Shaping a nanobody against an MmcQ/YjbR family protein

A surface that mixes aromatic and aliphatic side chains with charged ones poses a double problem: a binder has to shield the nonpolar groups from water while leaving each charge either solvated or paired. The site considered here was such a surface, formed by strands and loops of an MmcQ/YjbR family DNA-binding protein from Pseudomonadota.

Target sequence: MTPKQVEAAALALPGAALSIQWGDDRVYKVGGKMFAAMGAGKAPALSFKVGEVAFEMLIEREGVIPAPYLARAKWVQLTTLKAMDAVEIRERLGEAHRLVVEKLPKKLRPA

Starting nanobody (VHH): EVQLVESGGGLVQPGRSLTLSCAASGFSVRDAAMGWYRQAPGKQRELVAAIVGDNTSYADSVKGRFTISRDNAKNSIYLQMNSLRPEDTALYYCAARRGLFAPKHYWGQGTQVTVSS

Residues were numbered sequentially along each chain, not by an antibody scheme. All structures and binding outcomes were computational estimates, and none was measured. Each mutant was made from, and compared with, the best design up to that point, called the template.

In the starting model, target Tyr69 was surrounded by binder Ala33, Tyr37, Leu47, Ala50, Ala95, Ala96, Arg97 and His105. Target Arg72 formed a salt bridge with framework Glu46 and a hydrogen bond with the backbone of framework Leu47. Binder Val52 and Leu100 met target Trp22, while binder Phe101 rested mainly on the target's strands.

The A95V form of the binder was predicted to grip the target less tightly. At the base of CDR3, valine touched target Tyr69 as alanine had, but binder Tyr37 lost that ring, and both polar links to target Arg72 disappeared. The added bulk probably shifted the framework.

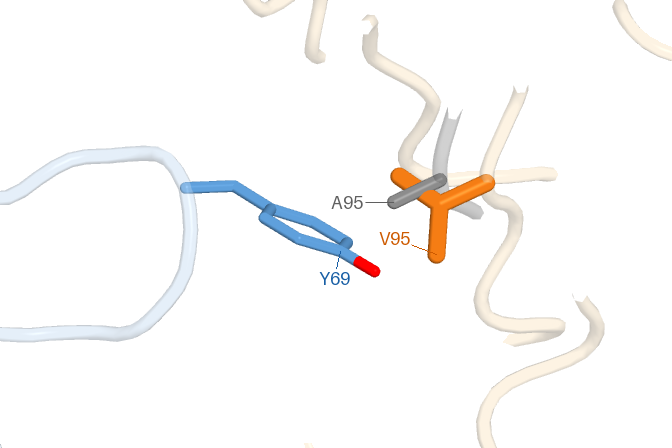
A95V beside target Tyr69, with the old side chain in gray, the new one in orange and the target in blue. These views use one predicted model apiece and draw its polar contacts as dashes; the text goes by what most predictions agree on, which may be fewer bonds.

The computed outcome of R30S+N55D for engagement of the target was an improvement, and this mutant became the template. Position 30 in CDR1 only grazed target Trp22, before and after. In CDR2, Asn55 had hardly reached target Met34, whereas Asp55 formed a salt bridge with target Lys33. That pairing was a plausible source of the gain, although neither replacement was tested alone.

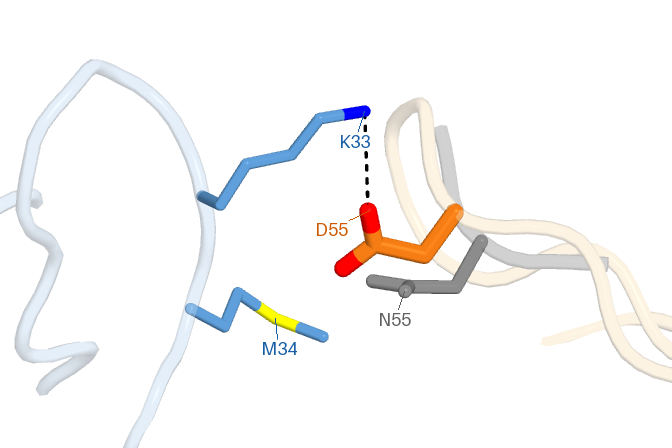
N55D with target Lys33 and Met34.

G99R+H105L made predicted binding much weaker. In CDR3, Arg99 reached a salt bridge with target Asp24 where glycine had made little contact, while Leu105 lay against target Tyr69 without histidine's hydrogen bond. Binder Ser57 gained a hydrogen bond to that tyrosine's backbone, but framework Glu46 and Leu47 let go of target Arg72. The new polar contacts apparently did not repay these losses.

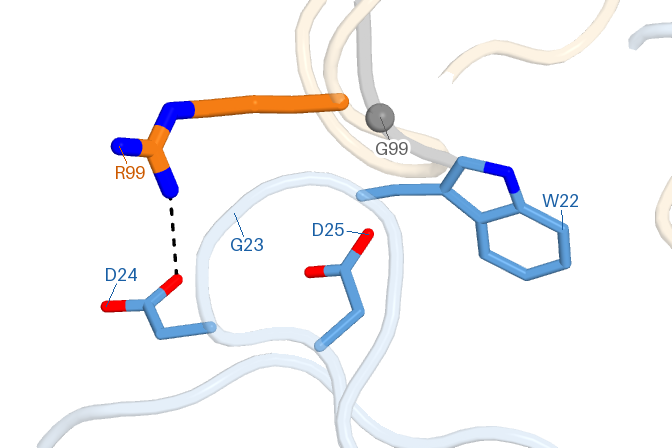
G99R with target Trp22, Gly23, Asp24 and Asp25.

The F101G mutant was predicted to hold the target far less tightly. The phenylalanine in CDR3 had covered target Asp25, Ala37, Met38, Gly39, Ala45, Ser47 and Gln77, and with glycine the binder could not be placed reliably. A patch so rich in small residues probably needed a large side chain to fill it.

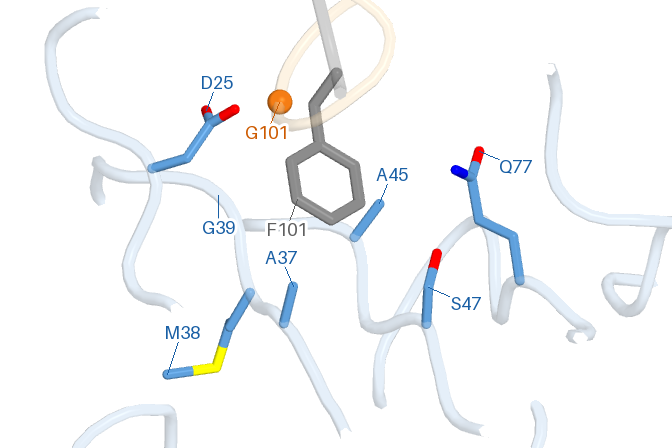
F101G laid onto the template's pose, among target residues including Ala37, Gly39, Ala45 and Ser47.

For H105Y, the modelled outcome was a large loss. Tyrosine kept contact with target Tyr69 but lacked histidine's hydrogen bond. Binder Leu47, Ser57 and Ala95 also lost their packing with target Arg72, Ala73 and Tyr69, respectively, suggesting that the bigger ring unseated the surrounding interface.

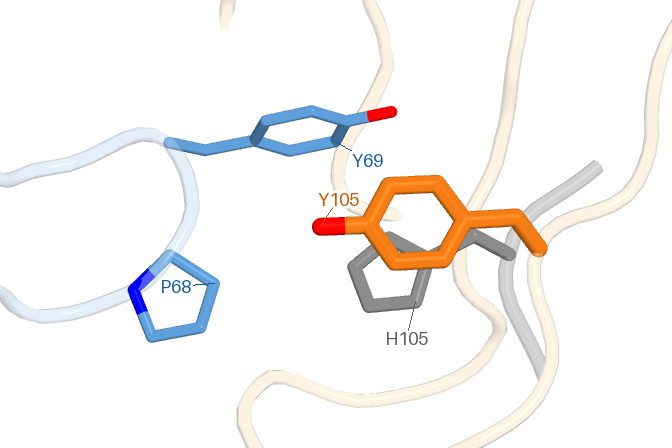
H105Y with target Pro68 and Tyr69.

F101V made the expected binding much weaker. As with glycine, no dependable arrangement of the complex emerged. Hydrophobic character alone seemed insufficient, since a short, branched side chain could hardly span the patch that the flat ring had covered.

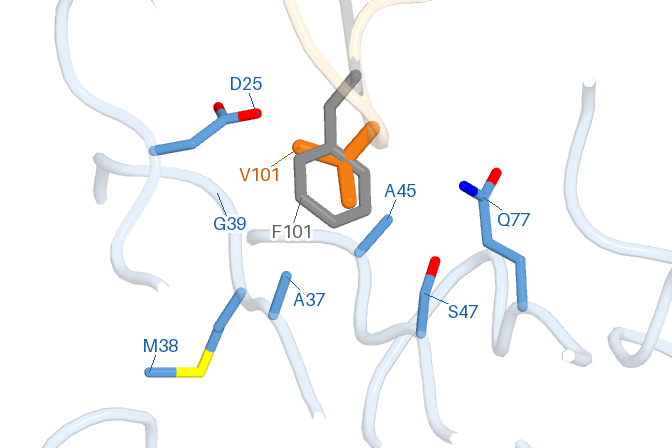
F101V with target residues including Asp25, Ala37, Met38 and Gln77.

The G35D+S57Y form had a far looser predicted grip. Gly35 in CDR1 had sat at the fringe of target Tyr69, and Ser57 in CDR2 against target Arg72 and Ala73. The mutant's position on the target was too uncertain to read contacts from. A buried carboxylate, an oversized ring or both could have been responsible.

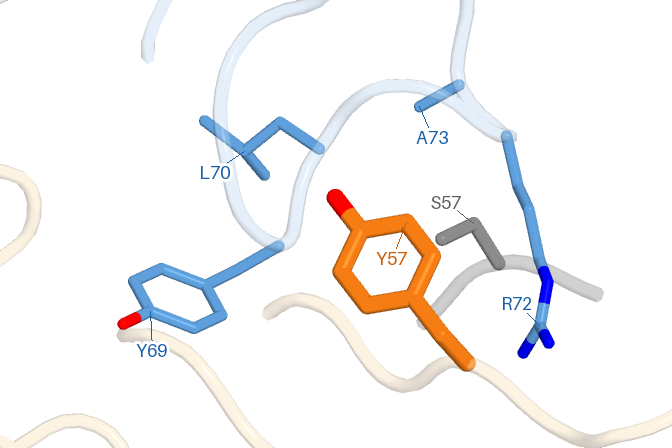
S57Y with target Tyr69, Leu70, Arg72 and Ala73.

The result of A33I was an improvement in predicted engagement. Alanine at this CDR1 position had touched target Tyr69, and isoleucine kept that contact while extending to target Trp22. It probably filled nonpolar space between the two rings. Ile33 joined Ser30 and Asp55 in the template.

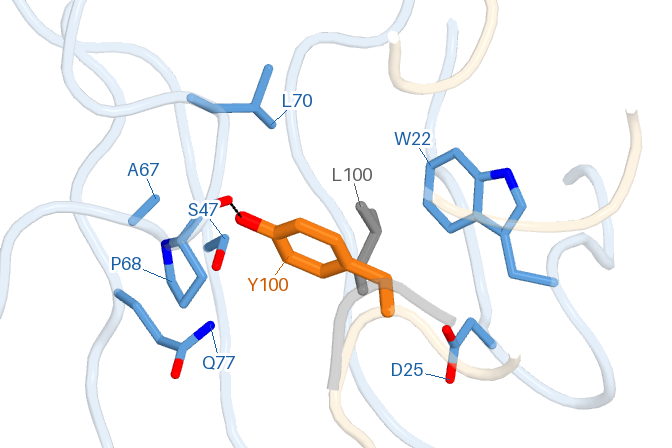
L100Y with target Trp22, Asp25, Pro68 and Leo70.

The L100Y mutant, which was tried just before A33I and so was compared with the template still carrying Ala33, made predicted binding much weaker. Tyrosine kept leucine's contact with target Trp22 and its backbone hydrogen bond to target Asp25. It also reached target Pro68 and Leo70, hydrogen bonding to the proline's backbone, while binder Asp31 and Asp55 gained contacts with target Trp22 and Met34. Yet framework Glu46 and Leu47 lost target Arg72, so the richer local fit in CDR3 seemed to come at the framework's expense. A33I had enlarged a side chain near the same tryptophan without any such cost.

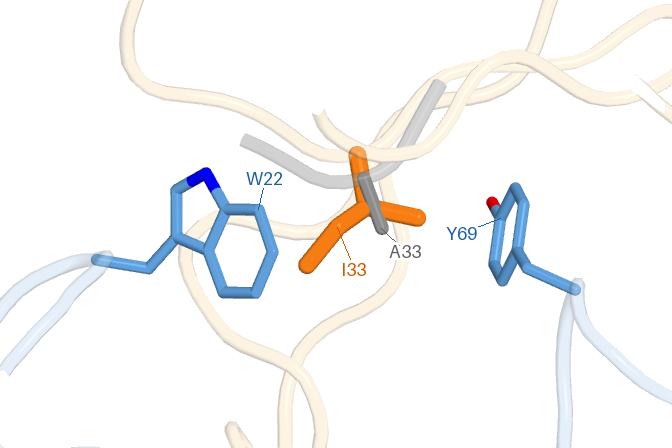
A33I with target Trp22 and Tyr69.

The H105D form was predicted to grip the target more tightly. In the Ile33 template, His105 still lay against target Tyr69 but no longer hydrogen bonded to it. Aspartate supplied both the contact and the bond, consistent with a compact acceptor suiting the tyrosine's hydroxyl group. This replacement was carried forward.

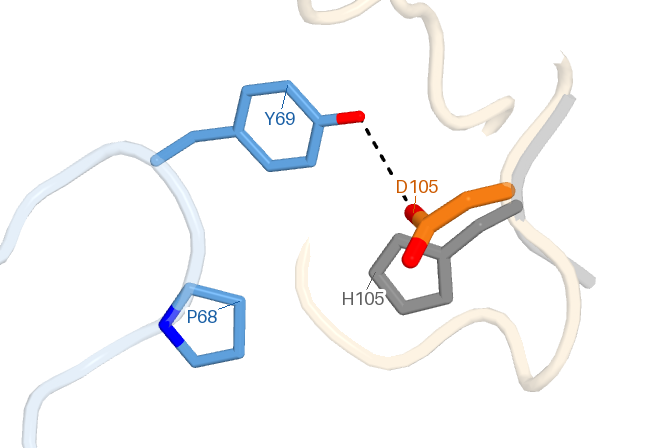
H105D with target Pro68 and Tyr69.

The computed outcome of S57M was a large loss. Methionine kept serine's contact with target Ala73 but traded target Arg72 for Leu70. Although binder Phe101 gained target Leu46, binder Leu47 parted from target Arg72 and binder Ala50 from target Tyr69. Together with the earlier mutant containing Tyr57, this suggested little room at position 57.

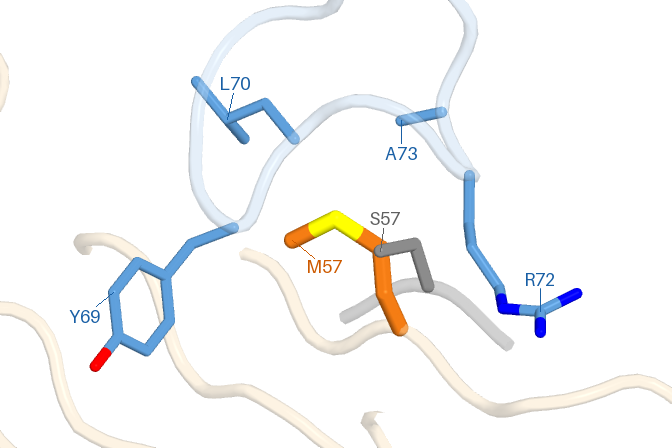
S57M with target Tyr69, Leu70, Arg72 and Ala73.

V52I made modelled binding weaker. Isoleucine in CDR2 retained valine's contacts with target Trp22, Met34 and Leo70 and added target Tyr69. However, binder Leu100 lost a contact with target Leu70 that had arrived with Asp105. The extra carbon may have crowded an already filled hydrophobic cluster.

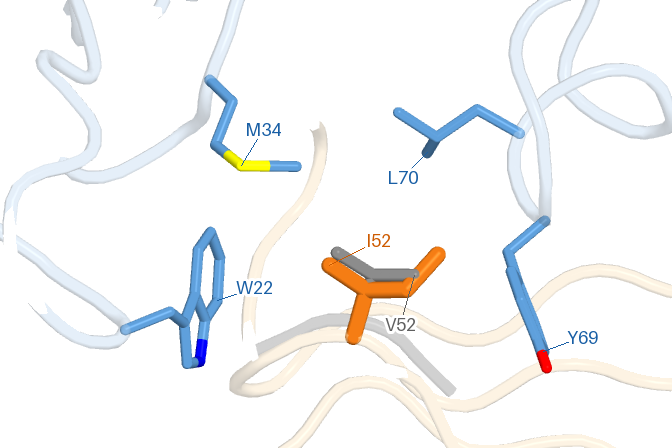
V52I with target Trp22, Met34, Tyr69 and Leo70.

The G53Y mutant was expected to hold the target much less tightly. Glycine in CDR2 had only brushed target Trp22, whereas tyrosine spread over target Gln21, Trp22, Val27 and Met34. The backbone of binder Asp31 gained a hydrogen bond to target Trp22, but that of binder Ala96 lost its bond to target Tyr69. More contact at the edge apparently disturbed the centre.

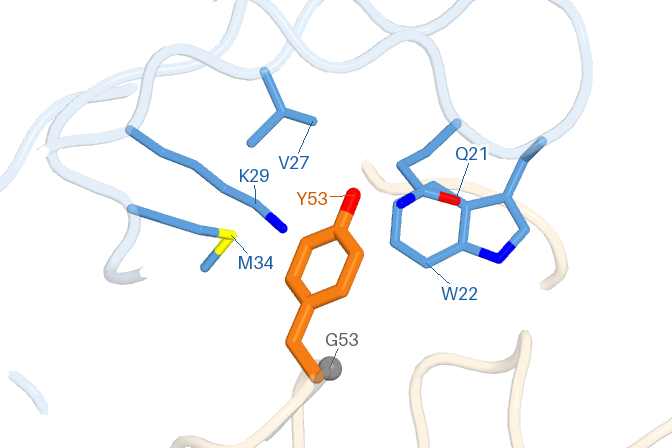
G53Y with target Gln21, Trp22, Val27, Lys29 and Met34.

For D55E+D105P, the predicted result was a large loss of engagement. Glu55 kept aspartate's charge but not its salt bridge with target Lys33, and Pro105 gave up the hydrogen bond and most of the contact with target Tyr69. Target Arg72 left binder Glu46 and Leu47 and paired with binder Asp60. The damage could not be divided between the two replacements.

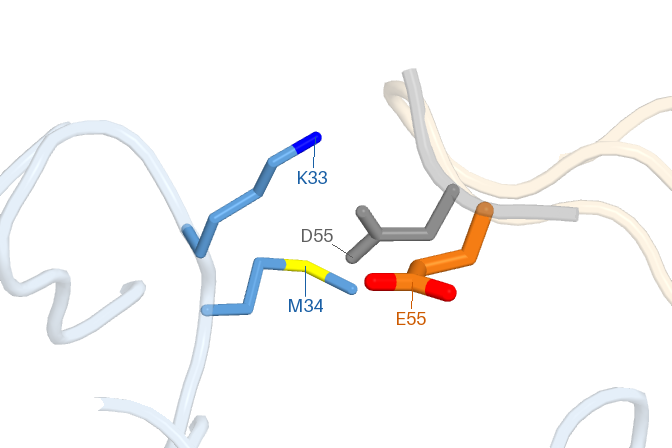
D55E with target Lys33 and Met34.

R97L made computed binding much weaker. Arginine in CDR3 had lain along target Pro68 and Tyr69. Leucine reached only the tyrosine, and binder Leu100 again lost target Leu70. Because the arginine had formed no salt bridge with the target, its value may have come from its length.

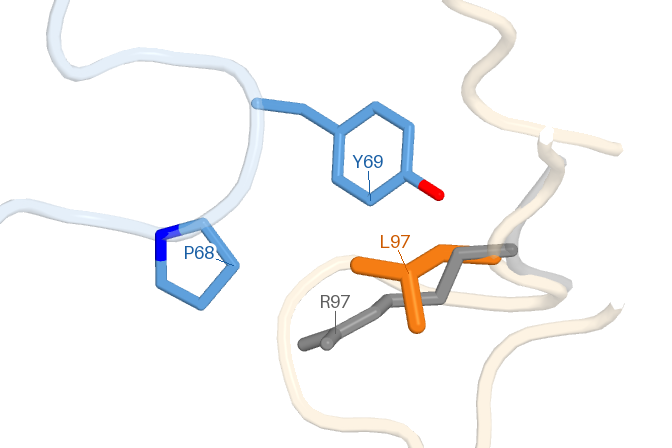
R97L with target Pro68 and Tyr69.

The Y58L form was predicted to grip the target about as tightly as the template. Either side chain at this CDR2 position made only glancing contact with target Arg72, so there was probably little to gain or lose. The template kept Tyr58.

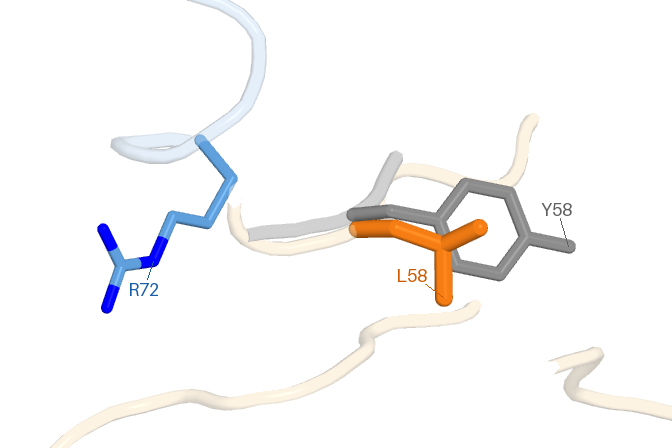
Y58L with target Arg72.

The modelled outcome of A50V was a large loss. Valine in CDR2 still met target Tyr69, but framework Glu46 and Leu47 lost their hold on target Arg72. This echoed A95V and suggested that these alanines served by leaving room for the tyrosine to settle in.

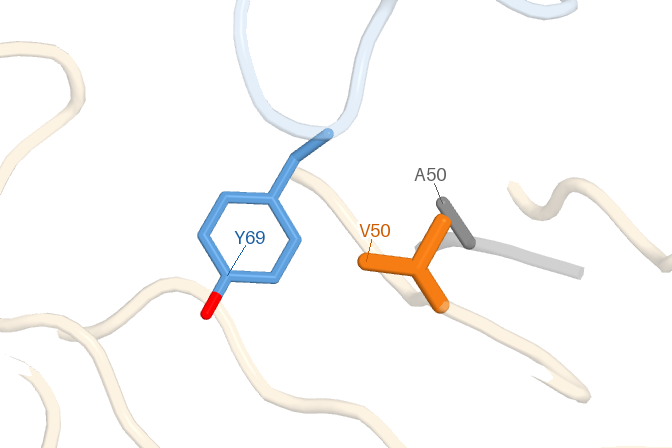
A50V with target Tyr69.

D105G made predicted binding weaker. Aspartate had both touched and hydrogen bonded to target Tyr69, whereas glycine kept no lasting contact with the target. Small size alone therefore seemed not to explain aspartate's advantage.

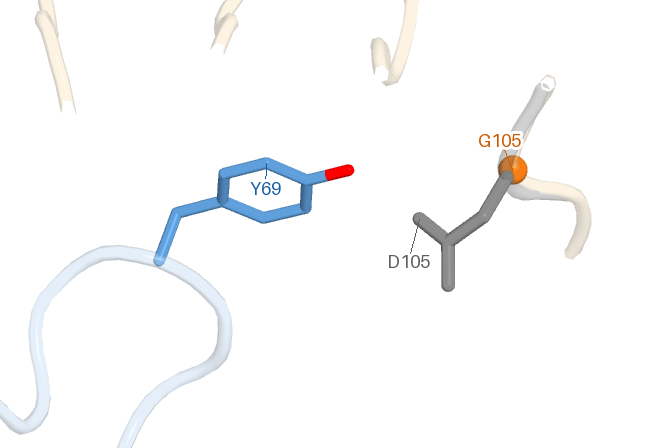
D105G with target Tyr69.

The best design overall carried R30S+A33I+N55D+H105D. It was predicted to bind far better than the starting nanobody, and its interface was modelled with confidence.

Final sequence: EVQLVESGGGLVQPGRSLTLSCAASGFSVSDAIMGWYRQAPGKQRELVAAIVGDDTSYADSVKGRFTISRDNAKNSIYLQMNSLRPEDTALYYCAARRGLFAPKDYWGQGTQVTVSS

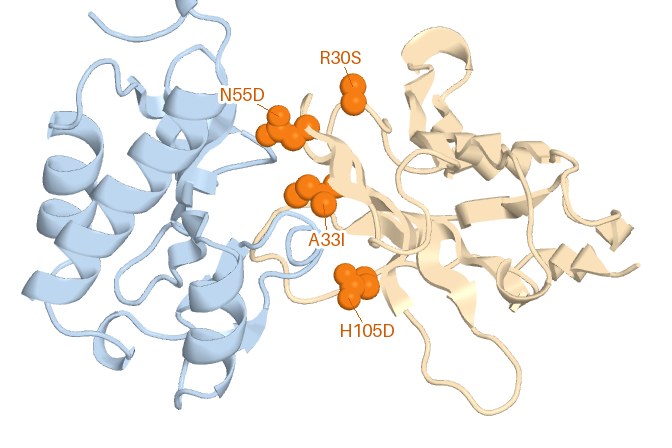
The whole final complex, with the target in pale blue, the binder in pale orange and the side chains that differ from the start as orange spheres.

The predictions favored a binder that fitted closely around target Tyr69, using small alanines at positions 50 and 95, the Tyr37 ring, the Ala96 backbone, a long Arg97 and a compact hydrogen-bond acceptor such as Asp105. Toward target Trp22 they favored aliphatic side chains of matched size, namely binder Ile33, Val52 and Leu100, and over the target's strands the broad ring of binder Phe101. The target's positive charges were best met by framework Glu46, supported by Leu47, at Arg72, and probably by binder Asp55 at Lys33.

They disfavored shrinking binder position 101, shortening position 97, putting residues that made no hydrogen bond at position 105, and adding bulk at positions 50, 52, 53, 57, 95 or 100. Above all, new contacts did not pay in these models when they came with a loosened hold on target Tyr69 or Arg72.